A binder for this site on bacterial RNA 2',3'-cyclic phosphodiesterase has to deal with two kinds of chemistry at once. The surface is mostly helical, and much of it consists of small nonpolar side chains, alanine, valine and proline, each offering little area to bury. Alongside them are arginines and a glutamate, whose charges need either water or a suitable partner. The problem is to cover the nonpolar patch without stranding those charges.

The target sequence is: MPATQRPSPERTHAGGFAEMTEPTEKTHRLFVACELPEDVRHTVGGLVESLREQSDGAVRWVNPSNLHVTLKFLGEVPERQIPAVKMALQEAVVRHSAFFLELANIGTFGGREGLRVMWAAVAGDVLRLEALARDVNRALSVVGFERETRPFRPHLTLGRVRNEVGTRQRAELEVAVGKIEIPECEWRTTEISLVRSRLHPDGARHDTVATFPLRAPPPQG

The starting design, an 87-residue minibinder, is: MKKYTDKEIKEKIKPIQDFYFEIAYKMDQGEKPSKEDVQTLKDHLEELKDFIKNLEEKGQEDSQLYDELVLAKEFVEKMIEEIEKEQ

Co-folded model of the target and the binder:
Amino acid sequence: MPATQRPSPERTHAGGFAEMTEPTEKTHRLFVACELPEDVRHTVGGLVESLREQSDGAVRWVNPSNLHVTLKFLGEVPERQIPAVKMALQEAVVRHSAFFLELANIGTFGGREGLRVMWAAVAGDVLRLEALARDVNRALSVVGFERETRPFRPHLTLGRVRNEVGTRQRAELEVAVGKIEIPECEWRTTEISLVRSRLHPDGARHDTVATFPLRAPPPQG
Amino acid sequence: MKKYTDKEIKEKIKPIQDFYFEIAYKMDQGEKPSKEDVQTLKDHLEELKDFIKNLEEKGQEDSQLYDELVLAKEFVEKMIEEIEKEQ
């Protein structure tokens, strides 16, 4: 109940006055993700480097340190709302145990102009990952973030083809992607992270705002 | 009987959400919520319980917003517990 708002001497913009008197709050671009262990980042980073060598600068490749499986994008979040987001995420994870994920096939997304996005599919305990994403989505709706209604499709984004690249080069990239063998790579997901994204000339830079551990798996009985 | 619309449910939730944000922020800053803050949370908890009961009486348990109300009740309960544990 914000009792501290006072109208200005001008009363013609009562609704606008409320907006004008709200604190100018710093916002952060946030998302919720499962981050990858360093050895997995290295493995996927090697895959990305192999593809980079074949792409002749046509692709904006994801920095391996930014590789993640997104659970929910939050957009611009006022700094004052971050504590409530953290409390919601802590509640979202209380019933979830650690689980395994693995790399699966590389997929591509494109349109009439050809290949636009390359991604690696995620397999393993996908039903557990989906349940976790659903609960994250549900918990965050309580603190004002609309539920995502689209199907959850877990993946690792690897890179995006630059806008100026022509259709012939996109077709050549698609062939190269289709020839890549996926290394066997399995990892344990033990936590989710609240992550901040900042745009830099070199691309996005991520930093972890908070982590939320999952429960240890029950003992083998 | 007339069912609640999504708009009516969201309008009921909004002030409860806003106050929850305010108290979460206080706690994050190390400020102890006042006795008045705790009473407001308890009032919001009772409002949520009553509204959930009304939705149940109208057969609205299948709605997504009913589920959100139930979770909101749990969040407010948990917040009250956290505050009172520190006393």
């Amino acid at each position: 109940m914000p009792a501290t708002q006072r109208p200005s001497p001008e009363r013609t913009h009562a609704g606008g006055f409320a907006e004008m008197t709200e604190p100018t709050e710093k916002t952060h671009r946030l998302f919720v993700a499962c981050e990858l262990p360093e050895d997995v980042r290295h493995t996927v980073g090697g895959l990305v480097e192999s593809l980079r060598e074949q792409s002749d600068g046509a692709v904006r490749w994801v920095n391996p340190s930014n590789l993640h499986v997104t659970l929910k994008f939050l957009g611009e979040v006022p700094e004052r709302q971050i504590p409530a987001v953290k409390m919601a995420l802590q509640e979202a994870v209380v019933r979830h145990s650690a689980f395994f994920l693995e790399l699966a096939n590389i997929g591509t997304f494109g349109g009439r102009e050809g290949l636009r996005v390359m991604w690696a599919a995620v397999a393993g305990d996908v039903l557990r990952l989906e349940a976790l994403a659903r609960d994250v989505n549900r918990a965050l709706s309580v603190v004002g973030f609309e539920r995502e209604t689209r199907p959850f499709r877990p993946h690792l984004t690897l890179g995006r083809v630059r806008n100026e690249v022509g259709t012939r080069q996109r077709a050549e990239l698609e062939v190269a992607v289709g020839k890549i063998e996926i290394p066997e790579c399995e990892w344990r997901t033990t936590e989710i992270s609240l992550v901040r994204s900042r745009l830099h000339p070199d691309g996005a830079r991520h930093d972890t705002v908070a982590t939320f551990p999952l429960r240890a798996p029950p003992p083998q009985g | 009987m007339k069912k609640y619309t999504d708009k009516e449910i969201k309008e009921k939730i909004k002030p409860i959400q806003d106050f929850y944000f305010e108290i979460a922020y206080k706690m994050d800053q190390g400020e102890k919520p006042s006795k008045e803050d705790v009473q407001t949370l308890k009032d919001h908890l009772e409002e949520l319980k009553d509204f959930i009961k009304n939705l149940e009486e109208k057969g609205q348990e299948d709605s997504q917003l009913y589920d959100e109300l139930v979770l909101a009740k749990e969040f407010v309960e948990k917040m009250i517990e956290e505050i009172e544990k520190e006393q």

All structures and binding outcomes here are computational estimates, and none has been measured.

The binder meets the target with two helices. From helix 1, Y20, F21, A24, Y25 and D28 together cover the target's R80, Q81, P83, A84 and V143, while Q17 hydrogen-bonds to the target backbone. From helix 3, L71, F75 and M79 supply nonpolar packing, and D67 and E68 pair with target arginines.

## Design 1: A24V

A24V, in binder helix 1, ranks far lower than the start. The alanine rests against the target's P83 and A84, and with valine the prediction finds no reliable binding arrangement. The helices probably approach too closely here to admit a branched side chain.

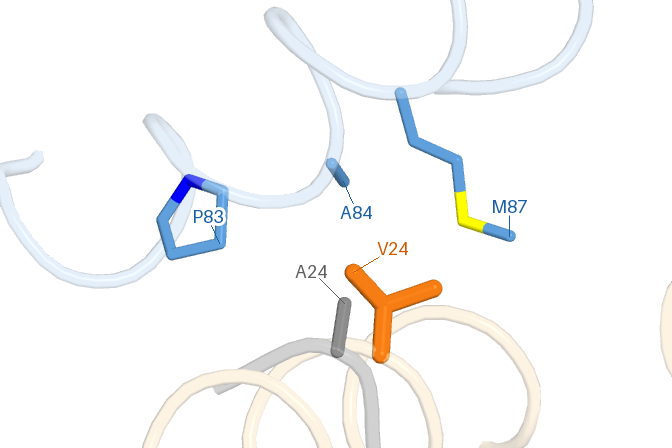
A24V beside target P83, A84 and M87, with the old side chain in gray, the new one in orange and target residues in blue. Throughout, dashed lines are the polar contacts of just the one model drawn; the text follows the consensus of the predictions, so the two can differ.

## Design 2: Y25E

One position along, Y25E is predicted to be severely damaging. The tyrosine lies against the target's R80, and although glutamate could in principle pair with that arginine, no convincing complex forms in the model. An opposite charge appears to be a poor substitute for the broad face of a ring.

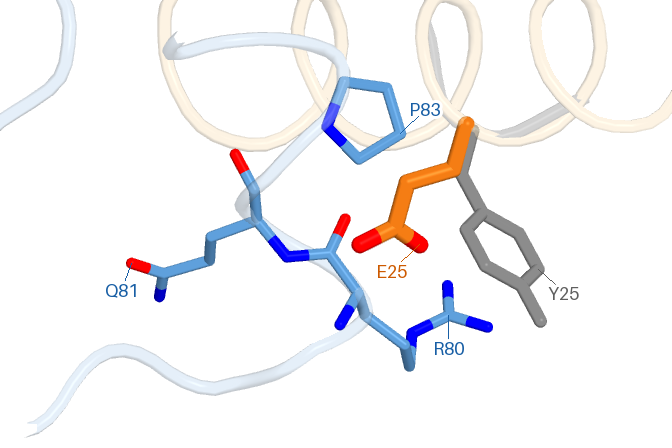
Y25E laid onto the earlier design's pose, with target R80, Q81 and P83.

## Design 3: E68Q

With E68Q in binder helix 3, predicted affinity increases. The glutamate hydrogen-bonds to the target's S141 and forms a salt bridge with its R147. Glutamine gives up the salt bridge, bonds to the backbone of S141, and packs against both S141 and neighbouring V142. Its amide can donate a hydrogen bond and is easier to remove from water than a carboxylate, which may outweigh the lost ion pair. E68Q is carried forward.

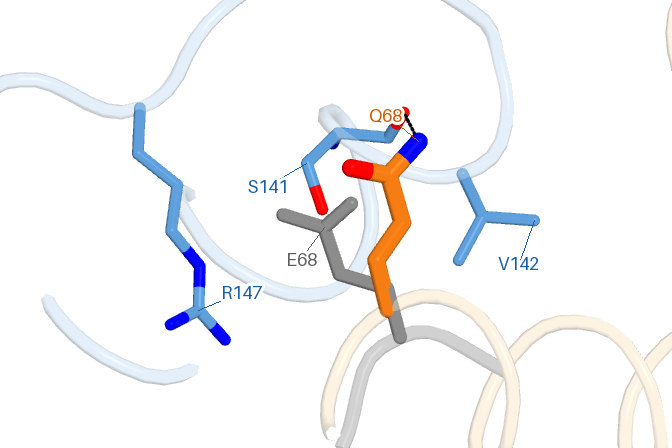
E68Q with target S141, V142 and R147.

## Design 4: Y20E

Y20E comes out far behind the best design so far in the prediction. This helix 1 tyrosine covers the target's A84 and V143, and once it is replaced the binder cannot be placed with confidence. The likely cost is twofold: the ring's packing is gone, and a charge faces side chains that cannot solvate it.

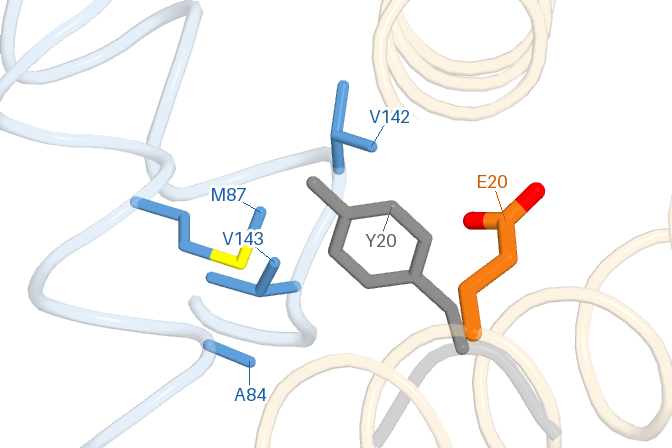
Y20E superimposed on the earlier design's pose, near target A84, M87, V142 and V143.

## Design 5: Q17G

A turn earlier in helix 1, Q17G ranks lower. Glutamine hydrogen-bonds to the backbone of the target's V142, whereas glycine makes no lasting contact. Losing that bond could account for the result, and glycine's flexibility may also loosen the helix.

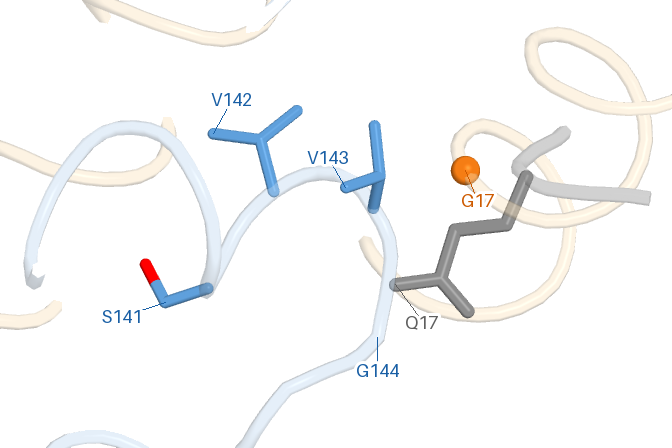
Q17G opposite target S141, V142, V143 and G144.

## Design 6: A24P

A24P is predicted to destabilize the complex greatly. Alanine's fit against the target's P83 and A84 gives way to an uncertain placement of the whole binder. Proline lacks the backbone NH that a helix needs, and like valine it adds bulk, so both results suggest that this position needs a small, helix-friendly residue.

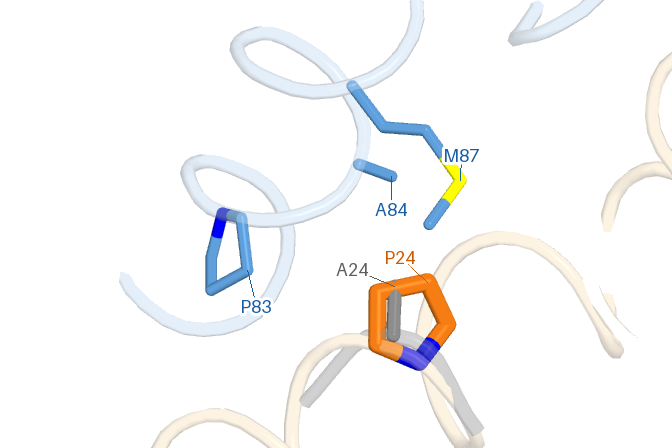
A24P next to target P83, A84 and M87.

## Design 7: I13F

The helix 1 change I13F comes out ahead in the prediction. Isoleucine has no persistent contact with the target, while phenylalanine just reaches its V142. Elsewhere, binder L71 gains packing against target A139, and binder Q64 loses its contact with target R147. The ring's own contact is so light that a small adjustment in how the binder sits may matter as much. The best design so far now carries E68Q and I13F.

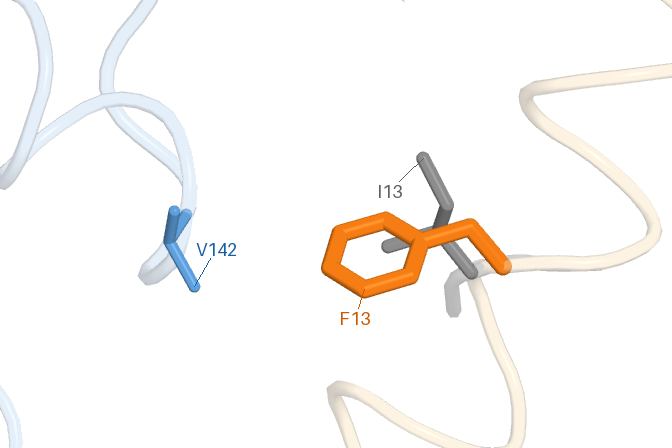
I13F near target V142.

## Design 8: Y25S

Predicted affinity decreases sharply with Y25S. Serine loses the tyrosine's packing against the target's R80 and only grazes its P83, and a renewed contact between binder Q64 and target R147 does not compensate. Keeping a hydroxyl seems to be of little use without the ring that carries it.

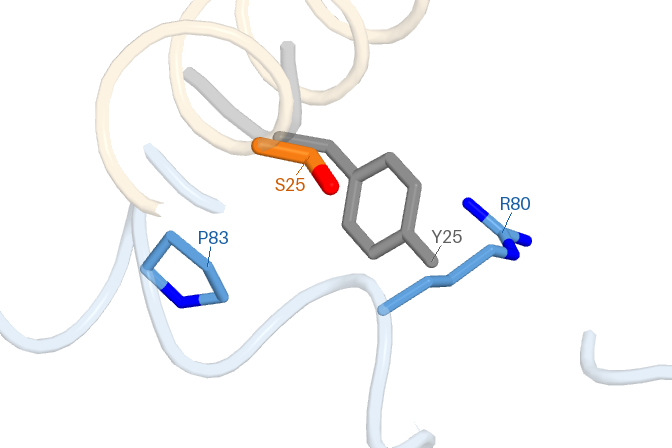
Y25S with target R80 and P83.

## Design 9: F75N

In binder helix 3, F75N ranks much lower. Phenylalanine spans two target helices, touching A88 and E91 on one and A139 and V142 on the other. Asparagine yields no dependable model of the complex, presumably because it is too short and too polar to fill that space.

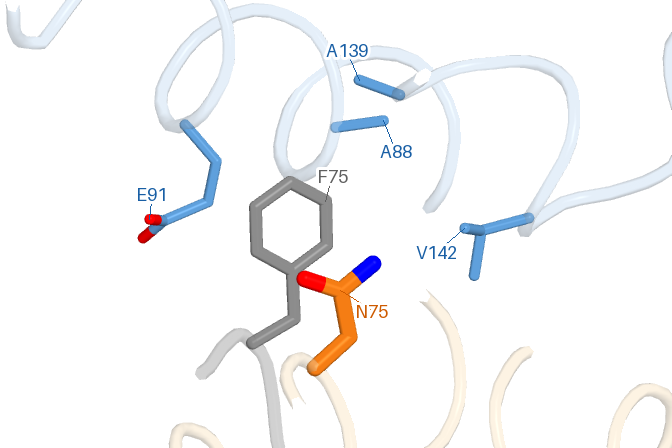
F75N among target A88, E91, A139 and V142.

## Design 10: F13L

F13L comes out behind in the prediction. The phenylalanine's light touch on target V142 disappears, as does the packing of binder L71 against target A139. Leucine thus resembles the original isoleucine, which suggests that the ring's longer reach is useful at this edge of the interface. The binder keeps F13.

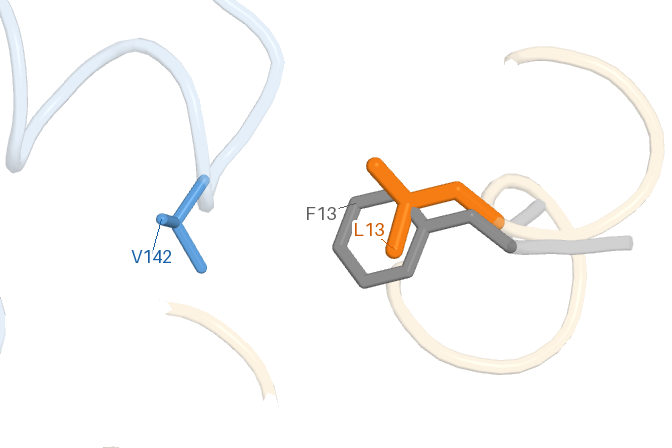
F13L beside target V142.

## Design 11: F75L

The change F75L is predicted to be strongly damaging. Leucine still meets the target's E91 and V142 but no longer reaches its A88 or A139. Nonpolar character alone is apparently insufficient, since the side chain has to extend as far as those short alanines.

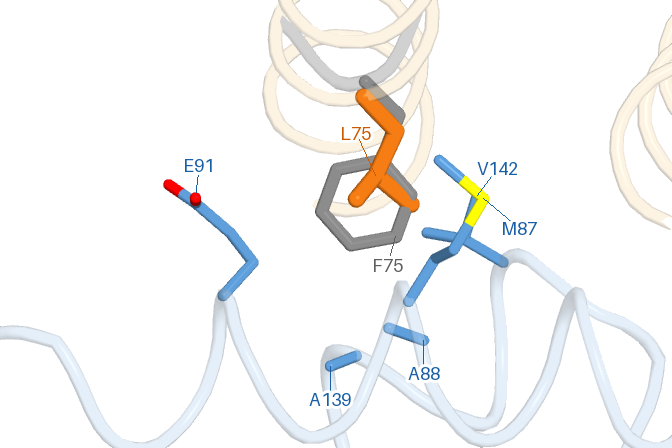
F75L with target M87, A88, E91, A139 and V142.

## Design 12: F75W

At the same position, F75W ranks far below the best design so far. Where phenylalanine fits among the target's A88, E91, A139 and V142, tryptophan leaves the binding mode unresolved. Its fused rings are probably too large or the wrong shape for the space.

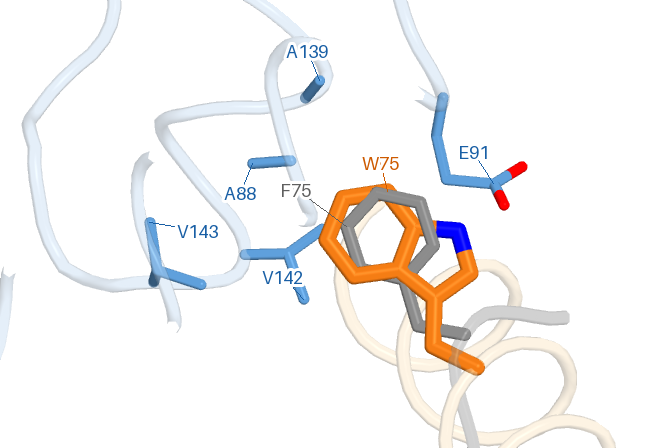
F75W among target A88, E91, A139, V142 and V143.

## Design 13: Y25M

Y25M brings a large decrease in predicted affinity. Methionine lies against the target's R80 just as tyrosine does, so the contacts alone do not explain the loss. Taken with glutamate and serine, it hints that the arginine is best matched by a flat aromatic surface.

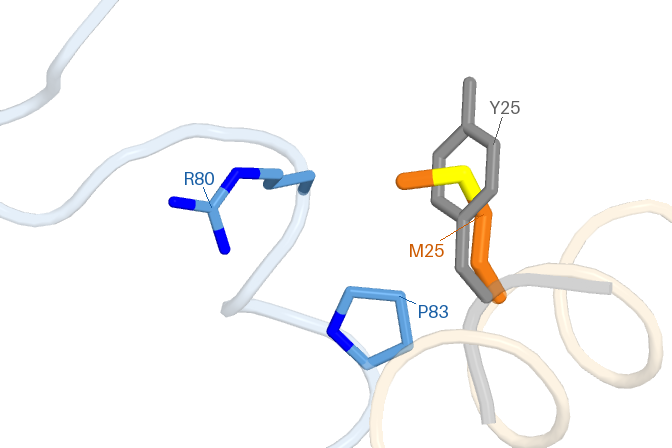
Y25M alongside target R80 and P83.

## Design 14: D67E

D67E, in binder helix 3, is predicted to be tolerated, leaving the ranking about level. Either acid packs against the target's R138 and forms salt bridges with its R138 and R147, although with glutamate binder L71 loses contact with target A139. The flexible arginines can probably accommodate the extra methylene. The best design so far retains D67.

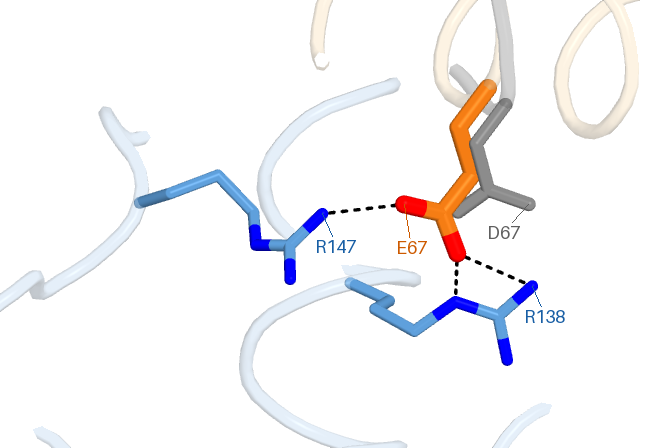
D67E with target R138 and R147.

## Design 15: K78Y

Further along helix 3, K78Y comes out a long way behind in the prediction. Lysine packs against the target's E91 and forms a salt bridge with it, while tyrosine touches target M87 and E91 but cannot pair with the charge.

The binder also shifts. Its K10 and F13 now meet F17 near the target's N terminus, and its Y20 trades packing on target A84 and V143 for a hydrogen bond to the backbone of target V142. Binder D67 loses its salt bridge to target R138 as well. The penalty may therefore reflect both the missing charge and the disturbance across the interface.

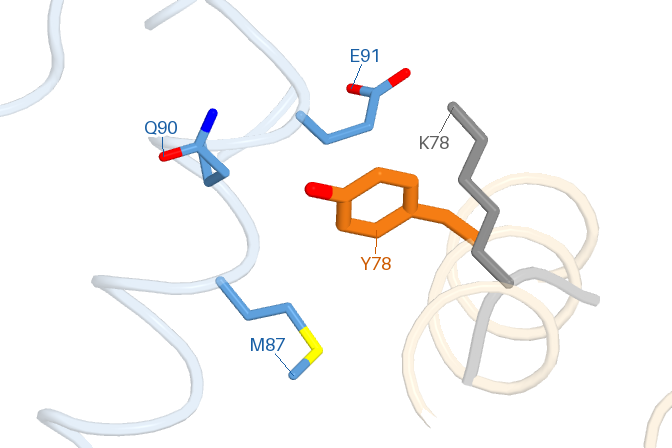
K78Y near target M87, Q90 and E91.

## Design 16: Q17F

Q17F in the binder is predicted to destabilize the complex severely. Phenylalanine cannot reproduce the glutamine side chain's hydrogen bond to the backbone of target V142, and no well-defined complex emerges. Glycine also loses that bond but fares less badly, so the ring probably adds crowding against the target's main chain.

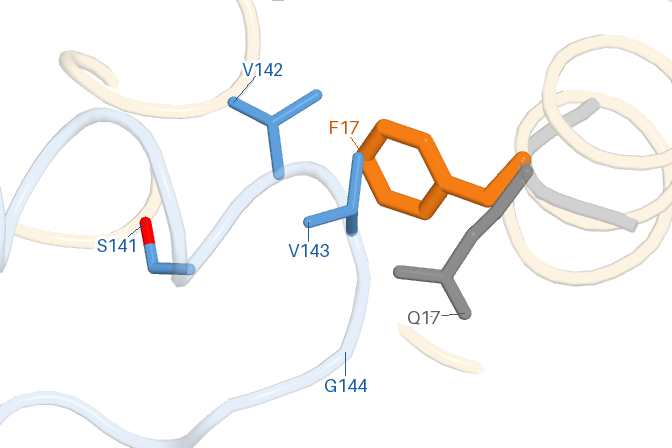
Q17F laid onto the earlier design's pose, with target S141, V142, V143 and G144.

## Design 17: F75R

With F75R, predicted affinity decreases steeply. The phenylalanine's packing across two target helices is replaced by no trustworthy arrangement at all. Target E91 is a possible partner for arginine, but the surrounding alanines and valine would make a poor home for a buried charge.

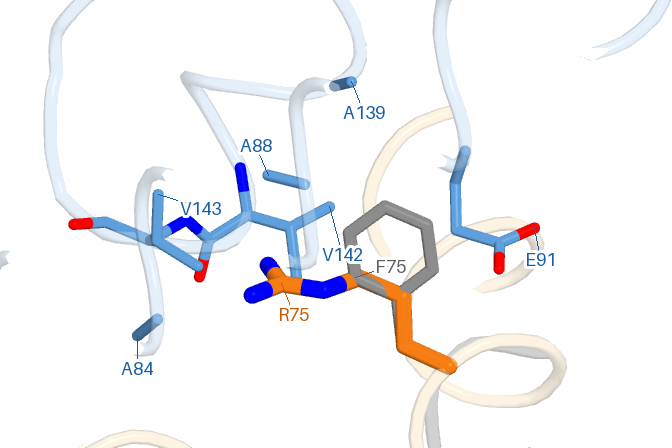
F75R superimposed on the earlier design's pose, among target A84, A88, E91, A139, V142 and V143.

## Design 18: F21A

Back in helix 1, F21A ranks higher. Phenylalanine packs against the target's Q81, A84 and V143, whereas alanine only brushes its R80 and A84. The gains lie elsewhere: binder Q17 adds a hydrogen bond to the backbone of target S141, binder Y25 reaches target P83, and binder A72 meets target V142, although binder Q68 loses its packing on that valine. The ring may have been propping the surfaces slightly apart despite its own contacts. F21A is kept.

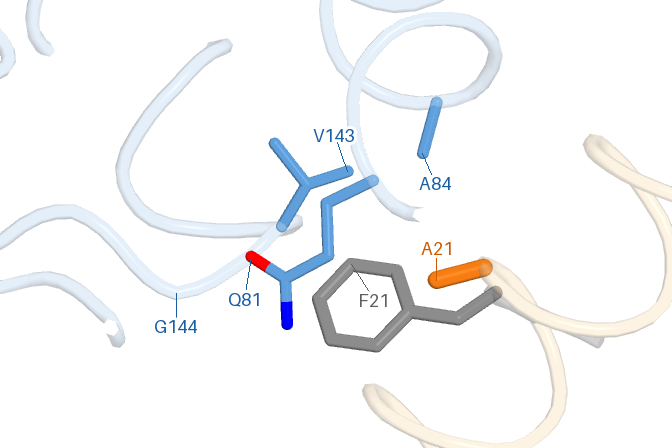
F21A with target Q81, A84, V143 and G144.

## The resulting binder

The best design overall combines E68Q, I13F and F21A. It ranks far higher than the start, and its interface is predicted with confidence.

Its sequence is: MKKYTDKEIKEKFKPIQDFYAEIAYKMDQGEKPSKEDVQTLKDHLEELKDFIKNLEEKGQEDSQLYDQLVLAKEFVEKMIEEIEKEQ

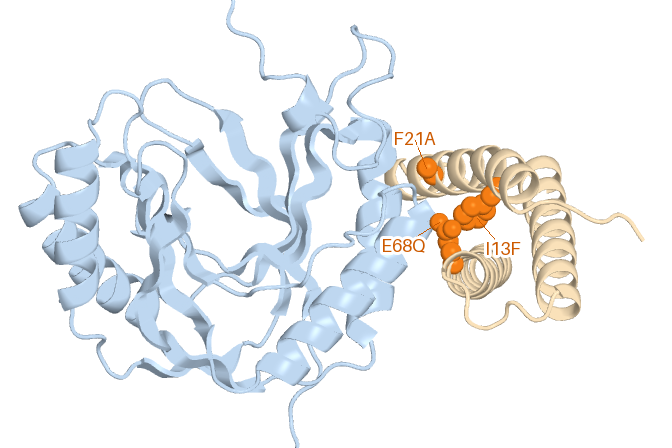
The whole final complex, with the target in pale blue, the binder in pale orange and the side chains that differ from the start as orange spheres.

## What this target wants

The predictions favor closely fitted aromatic rings over the target's small nonpolar residues. Binder position 75 calls for phenylalanine, since the smaller, larger, polar and charged replacements tried all rank far lower. Tyrosine is favored at binder position 20, over target A84 and V143, and at position 25, against target R80 and P83. Between these tyrosines the preference is for little bulk, with alanine at binder positions 21 and 24. At the edge, phenylalanine at binder position 13 outranks isoleucine and leucine despite minimal direct contact.

Around this core, the predictions favor glutamines at binder positions 17 and 68, hydrogen-bonded to the target backbone around S141 and V142. The preferred design also matches the flanking charges, with an acid of either length at binder position 67 for target R138 and R147, and lysine at binder position 78 for target E91. Binder D28, L71, A72 and M79 contribute packing, but their preferences are untested.

The changes to avoid, by these predictions, are charged or small polar residues in place of the rings at binder positions 20, 25 and 75, branching or proline at 24, and large rings in place of the polar contacts at 17 and 78.